Student: The target is the DUF7480 domain-containing protein from Mixta.

Target sequence: MNWIRLIYLTVSLVGLTACESSILDIYPANVITVGENVCVLIAAEENEFLNGIQIVEAGQEKEAWRKYFDYQTTKDPIRLYPDRCVPDFGYAWQTGKAYSFLTETFYRDKEKVGGRNFTATFTLYRVDGKLMATRI

Starting minibinder: QEEIKKIIKKAIKKVKKLIKKLSKFDDKAFKQIKKMLKSLLKRLKDLEKNPSGSEKELEELTLKADAFEVQIFIYPRQYERKKKKANQ

Structure prediction before any mutation:
Amino acid sequence: MNWIRLIYLTVSLVGLTACESSILDIYPANVITVGENVCVLIAAEENEFLNGIQIVEAGQEKEAWRKYFDYQTTKDPIRLYPDRCVPDFGYAWQTGKAYSFLTETFYRDKEKVGGRNFTATFTLYRVDGKLMATRI
Amino acid sequence: QEEIKKIIKKAIKKVKKLIKKLSKFDDKAFKQIKKMLKSLLKRLKDLEKNPSGSEKELEELTLKADAFEVQIFIYPRQYERKKKKANQ
């Protein structure tokens, strides 16, 4: 099988994930693990930037961890990409827990105003020493 | 054996509570989550009747219930926060 077929299959899978609708104006995000790191992925668009994140541990819902920027005054906003992890700013993940990772975005674009909200709600656990994340 | 049954009963209570909370929302989008919770509840009740060898599955089901709990907590609150900012 040549690399052209592999590229085509990869593009097809990304296209399928773009069809998910929002719930209460919140879009689904995906989650994977890369070694010991949790990696949240959103279907970021061109000129879409990070406004902030919120991480909530199940059972600790009133004590959300937050990192926000003022998008109107932020000098060097963090650009988001569909193939790069949303920054978690060193959040201390624990296995055997469930989390919600909310990503709030904004646009810097002539035609688009405001931004979007994305949430990945997932379990974090180990199988044979390997870190695993499963979205609900 | 009694400890496992106690954990199962606690999980059943939590899932029943979550199903009740979703009944407050008339949003079609929560209909699928409600179905998934009802399936989880059925599985937990089956485990309660025959708990031997269920420890790993119980851990998975409990963690999944926790994930639904945080999702049901977050979505309406973020929607209301977004609405409030838009009206300012």

All structures here, and all verdicts on whether binding rises, falls or holds, are computed rather than measured.

With tyrosine in place of the binder's Phe30, which is predicted to bind more strongly, the mutant or the starting baseline?

Tutor: The baseline is predicted to bind more strongly. Phe30, in helix 2, rests against target loop residues Ile23 and Leu24, whereas tyrosine finds no lasting contact. Binder Gln71 gains a hydrogen bond to target Thr121, but binder Lys82 loses its salt bridge to target Asp25. The added hydroxyl may unsettle the ring's fit.

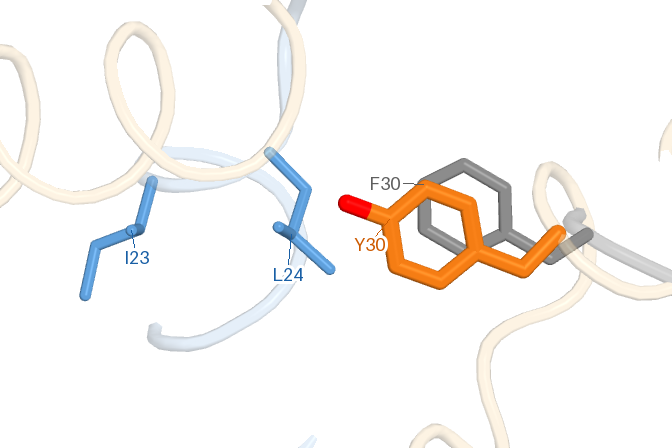
Tyrosine (orange) in place of Phe30 (gray), with target Ile23 and Leu24 (blue). In every panel, a dashed line is a polar contact in that particular model; some don't hold up in repeat predictions, and the text doesn't count them.

Student: Does binding survive lysine in place of Ala29, methionine in place of Glu60, tryptophan in place of Phe73 and leucine in place of Gln78?

Tutor: Yes, and it is predicted to improve, so this becomes the baseline. Position 29 moves from target Ile23 to Leu24. Along the binder's helix 3, Met60 newly reaches target Tyr125, and Trp73 adds target Val56 to the existing Glu61 contact. Leu78 gives up a hydrogen bond to target Asn117 but stays against Ile26 and Leu102. Extra hydrophobic packing plausibly helps, though no single replacement can be credited.

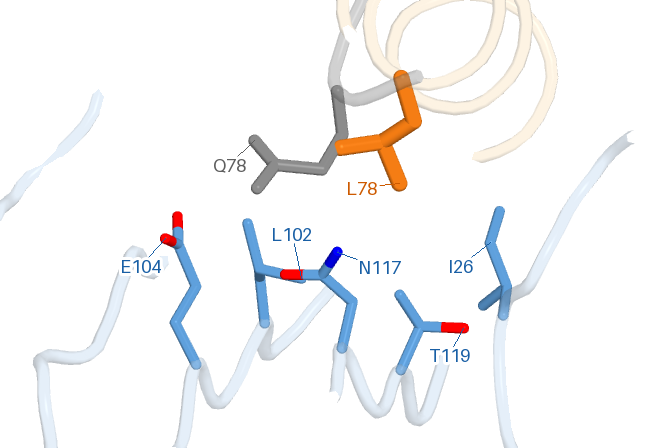
Leucine in place of Gln78, with target Ile26, Leu102 and Asn117.

Student: Does tyrosine in place of Ala67 impair binding?

Tutor: Yes, severely in the prediction. Ala67 sits in helix 3 against target Ile136, and the mutant has no reliable bound position. There is probably too little room for a ring.

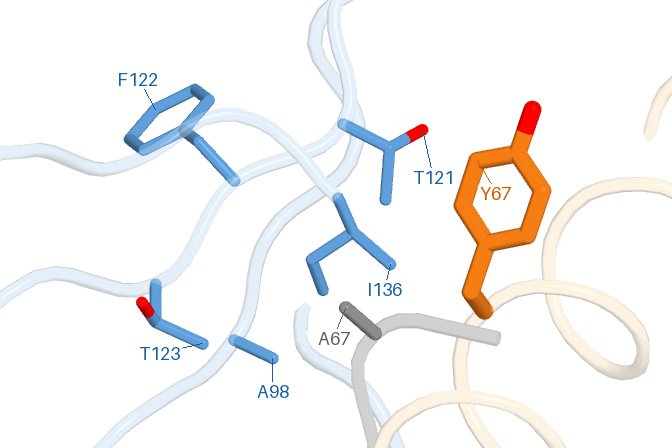
Tyrosine in place of Ala67, with target Thr121, Thr123 and Ile136.

Student: Consider tryptophan in place of Asp27 and glutamine in place of Phe30. Do they raise, lower or preserve binding?

Tutor: They roughly preserve predicted binding, and the baseline stays. Asp27, in a binder loop, hydrogen-bonds to target Ser22 and the Ile23 backbone, while Phe30 touches target Leu24. Neither new residue holds a contact, so the contacts don't explain this tolerance.

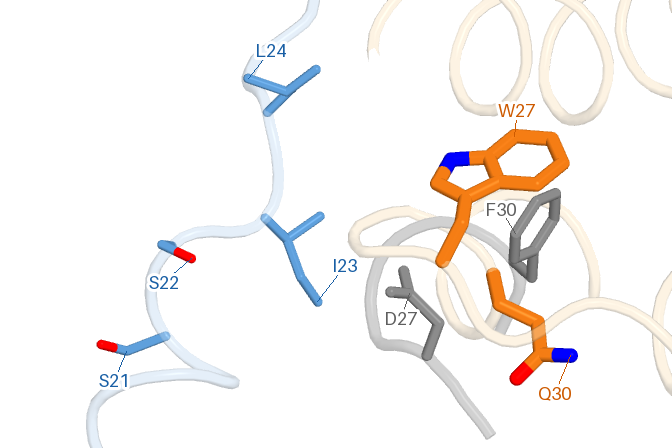
Tryptophan in place of Asp27 and glutamine in place of Phe30, with target Ser22, Ile23 and Leu24.

Student: What do tyrosine in place of Lys64 and leucine in place of Arg81 mean for target engagement?

Tutor: Probably weaker engagement, by the prediction. Lys64 only grazes target Thr123 and Ile136, while tyrosine lies against both, plus Tyr8 and Thr134. However, Leu81 forfeits arginine's salt bridge to target Glu104, and several contacts with the target's loop disappear. Those losses may outweigh the new packing.

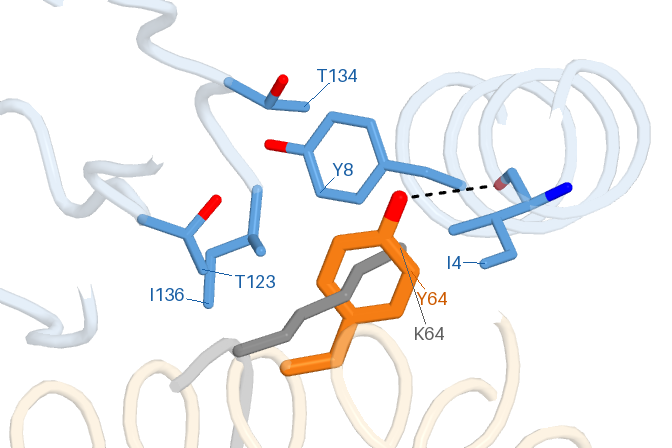
Tyrosine in place of Lys64, with target Tyr8, Thr123, Thr134 and Ile136.

Student: Is predicted affinity left intact with alanine in place of Leu63, leucine in place of Ala67, asparagine in place of Tyr75 and glutamate in place of Arg81?

Tutor: No, predicted affinity drops sharply, and no dependable complex emerges. Leu63 normally covers target Gly96, Lys97 and Thr123, and Tyr75 covers target Leu24 and Ile26. Shrinking both, enlarging position 67 and reversing the charge facing target Glu104 could each contribute.

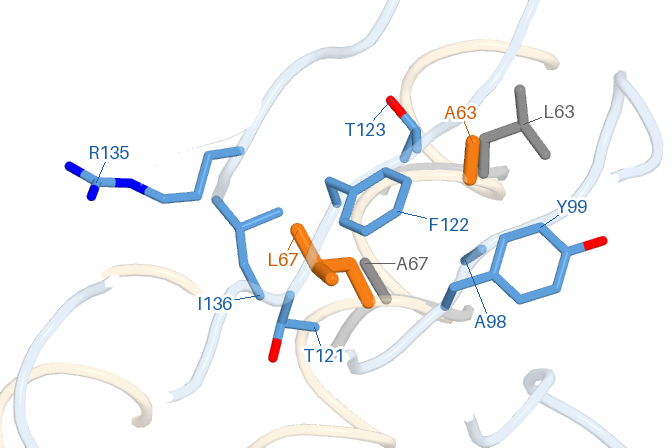
Leucine in place of Ala67 and alanine in place of Leu63, overlaid on the baseline pose, with target Thr123 and Ile136.

Student: How does a mutant with isoleucine in place of Leu63 and lysine in place of Ala67 rank against the baseline?

Tutor: The baseline appears much stronger in the prediction. Position 63 leaves its usual patch for target Ile136. Lys67 reaches target Thr121 and hydrogen-bonds to the Ile136 backbone, but binder Met60 and Phe68 lose their partners. The longer side chain may push the helix out of place.

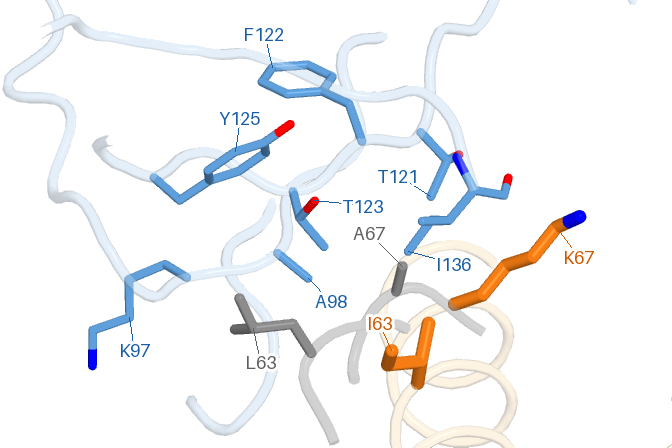
Lysine in place of Ala67 and isoleucine in place of Leu63, with target Thr121, Thr123 and Ile136.

Student: Does binding survive valine in place of Phe30 and aspartate in place of Glu69?

Tutor: No, modelled binding weakens greatly. The binder shifts, and its residues 27, 29 and 30 lose their hold on target Ser22 and Leu24. Asp69 still puts negative charge near target Glu61. Both new residues favor helices less, which might matter.

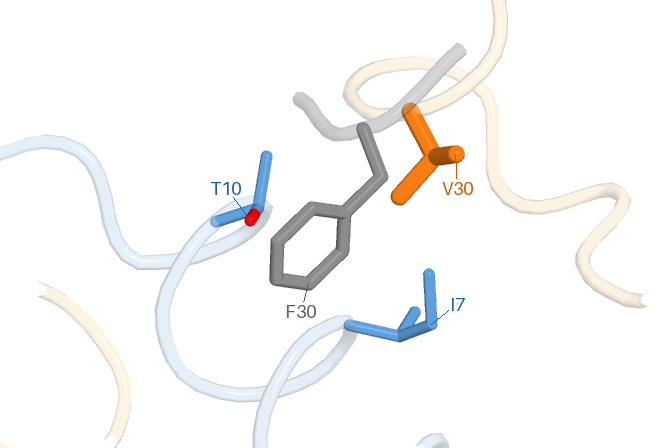
Valine in place of Phe30, with the old binder overlaid on the new pose, and target Ile7 and Thr10.

Student: Does phenylalanine in place of Val70 impair binding?

Tutor: Yes, predicted binding is badly impaired, with no convincing docked arrangement. Val70 nestles against target Val56, Ala58 and Ser100, where a ring probably cannot fit.

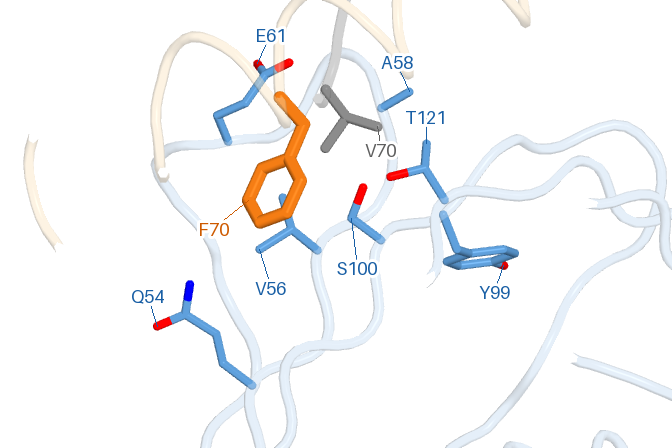
Phenylalanine in place of Val70, with target Val56, Ala58 and Ser100.

Student: Consider isoleucine in place of Leu63 and serine in place of Asp66. Does binding rise, fall or hold?

Tutor: It is predicted to fall steeply. Ile63 keeps target Gly96 and Thr123 but loses Lys97. Ser66, like aspartate, only skims target Ala58 and Ala98. Distant contacts with target Ser22 and Leu24 also go. Leucine's shape may matter, but these modest changes don't fully explain the drop.

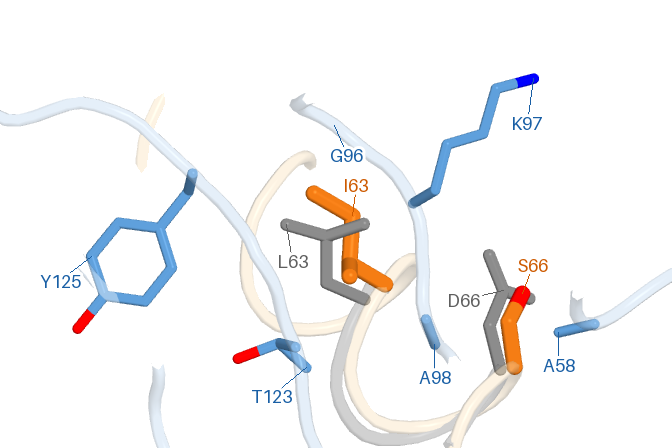
Isoleucine in place of Leu63 and serine in place of Asp66, with target Ala58, Gly96, Lys97 and Thr123.

Student: What follows from glycine in place of Asp66 and aspartate in place of Gln71?

Tutor: Far weaker engagement is expected. Position 66 remains at the fringe. Asp71 gains a hydrogen bond to target Thr121 but lacks glutamine's contact with Ile136, and binder Asp27 and Lys29 release the target's loop. Glycine may also loosen helix 3.

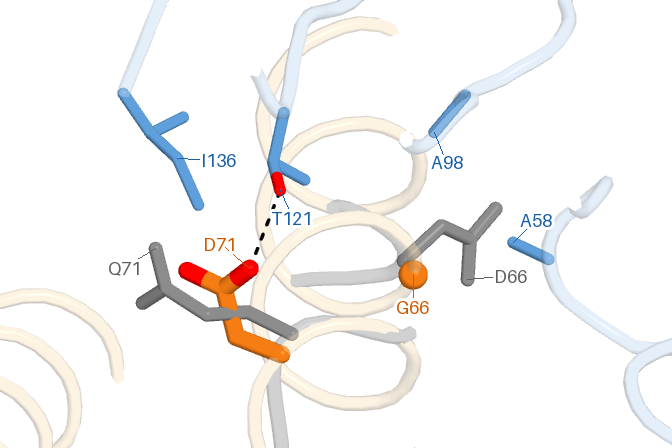
Aspartate in place of Gln71 and glycine in place of Asp66, with target Ala58, Thr121 and Ile136.

Student: Does computed affinity stay intact with glutamate in place of Met60, glutamine in place of Leu63, asparagine in place of Asp66 and phenylalanine in place of Glu69?

Tutor: No, predicted affinity plunges, and the binder cannot be placed with confidence. Polar side chains replace the hydrophobic ones against target Tyr125 and the Gly96, Lys97 and Thr123 patch. That may contribute, and removing the negative charge near target Glu61 does not compensate.

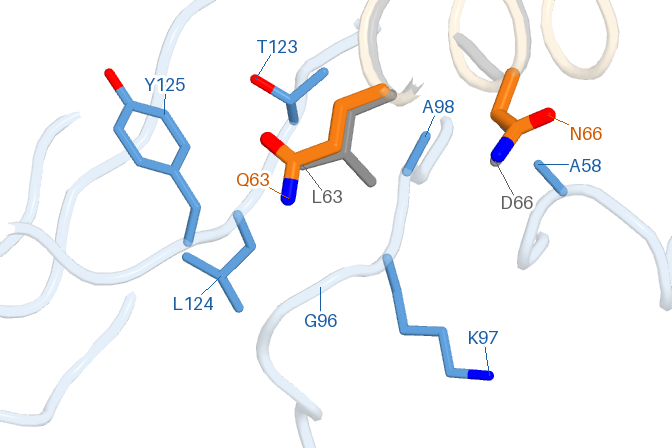
Glutamine in place of Leu63 and asparagine in place of Asp66, overlaid on the baseline pose, with target Ala58, Gly96, Lys97 and Thr123.

Student: Which is predicted to bind more strongly, the baseline or a mutant with leucine in place of Ile74?

Tutor: The mutant appears stronger in the prediction and becomes the baseline. Isoleucine presses on target Val56, whereas leucine lightly brushes target Gln54, Ser100, Leu102 and Thr119. Those contacts hardly explain the gain, but leucine's greater preference for helices might.

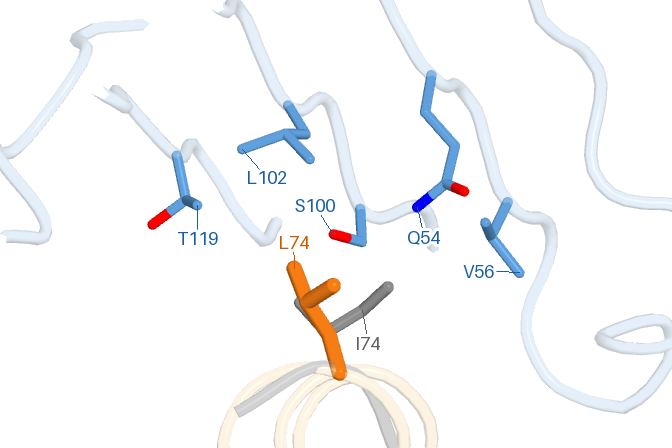
Leucine in place of Ile74, with target Gln54, Val56, Ser100, Leu102 and Thr119.

Student: Does binding survive threonine in place of Lys64?

Tutor: Yes, predicted binding is about the same, and the baseline stays. Both side chains merely graze target Thr123 and Ile136, so lysine's charge seems dispensable.

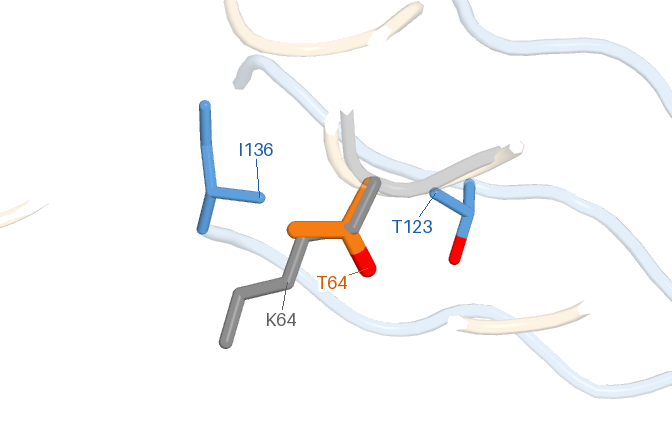
Threonine in place of Lys64, with target Thr123 and Ile136.

Student: Do valine in place of Glu69 and valine in place of Tyr75 impair binding?

Tutor: Yes, heavily in the prediction. Val69 removes a likely repulsion from target Glu61. But Tyr75 lies against target Ile26 and Thr119, hydrogen-bonding to the latter, and valine keeps neither contact. That loss is a plausible cause, though it is not isolated.

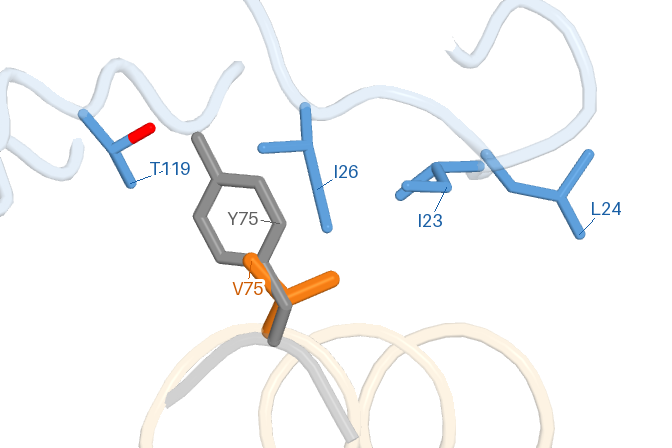
Valine in place of Tyr75, with target Ile26 and Thr119.

Student: Consider alanine in place of Val70 and leucine in place of Ala86. Do they raise, lower or preserve binding?

Tutor: They raise predicted binding, and both enter the baseline. Ala70 keeps only target Ala58 of valine's three partners, while Leu86 reaches target Ile23, which alanine does not. Binder Lys28 also gains a backbone hydrogen bond with target Ser21. Closer seating of the helix, the new hydrophobic contact or both could be responsible.

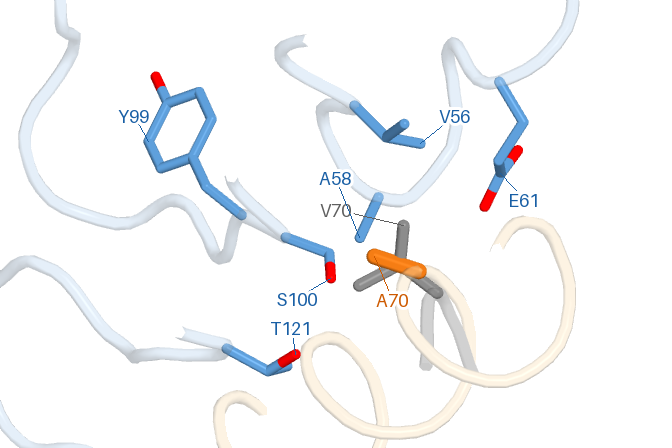
Alanine in place of Val70, with target Val56, Ala58 and Ser100.

Student: What does isoleucine in place of Phe68 do to engagement?

Tutor: It is expected to weaken it greatly. The ring lies against target Ile136, which isoleucine scarcely reaches, and new contacts from binder Leu74 to target Val56 and Ser100 don't compensate. The ring's reach seems to matter more than hydrophobicity alone.

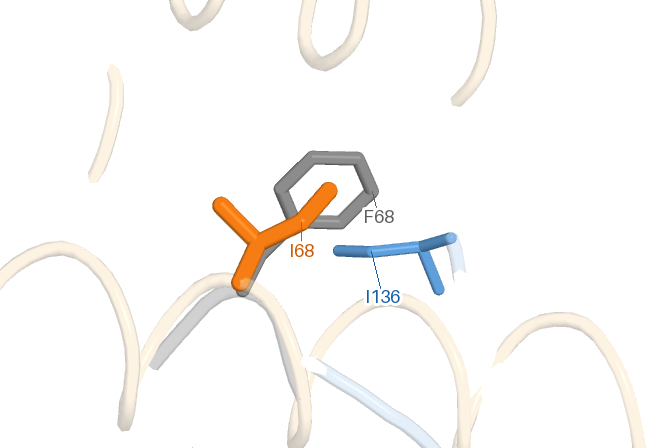
Isoleucine in place of Phe68, with target Ile136.

Student: Which design is best overall, and what does this target want?

Tutor: The best carries Lys29, Met60, Ala70, Trp73, Leu74, Leu78 and Leu86, and is predicted to bind far better than the start.

Final sequence: QEEIKKIIKKAIKKVKKLIKKLSKFDDKKFKQIKKMLKSLLKRLKDLEKNPSGSEKELEMLTLKADAFEAQIWLYPRLYERKKKKLNQ

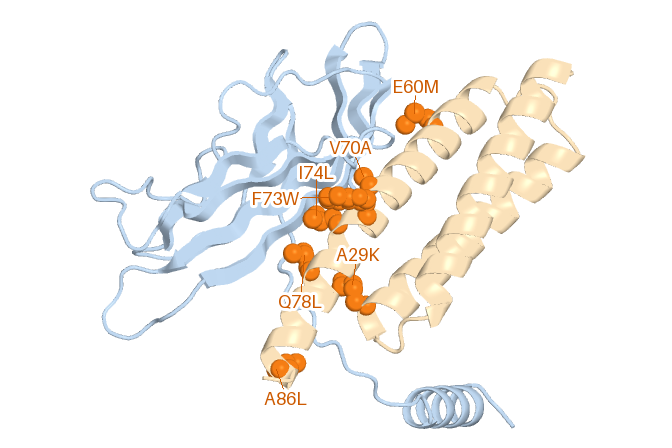
The final complex, with the target pale blue, the binder pale orange and the changed side chains as orange spheres.

Tutor: The predictions favor helix 3 lying along the target's strands, with small residues at binder positions 67 and 70, facing target Ile136 and Ala58. Single replacements also support phenylalanine at 68 and leucine at 74.

Evidence from combined replacements is less certain. It favors binder Met60 on target Tyr125, Leu63 on Thr123, Trp73 on Val56, Tyr75 and Leu78 on Ile26, and Leu86 on Ile23. In the modelled complex, binder residues 27 to 31 hold the target's loop, while binder Arg81 and Lys82 pair with target Glu104 and Asp25.

The predictions argue against bulk at 67 or 70, tyrosine at 30, isoleucine at 68, and mutants that give up Leu63 or Tyr75.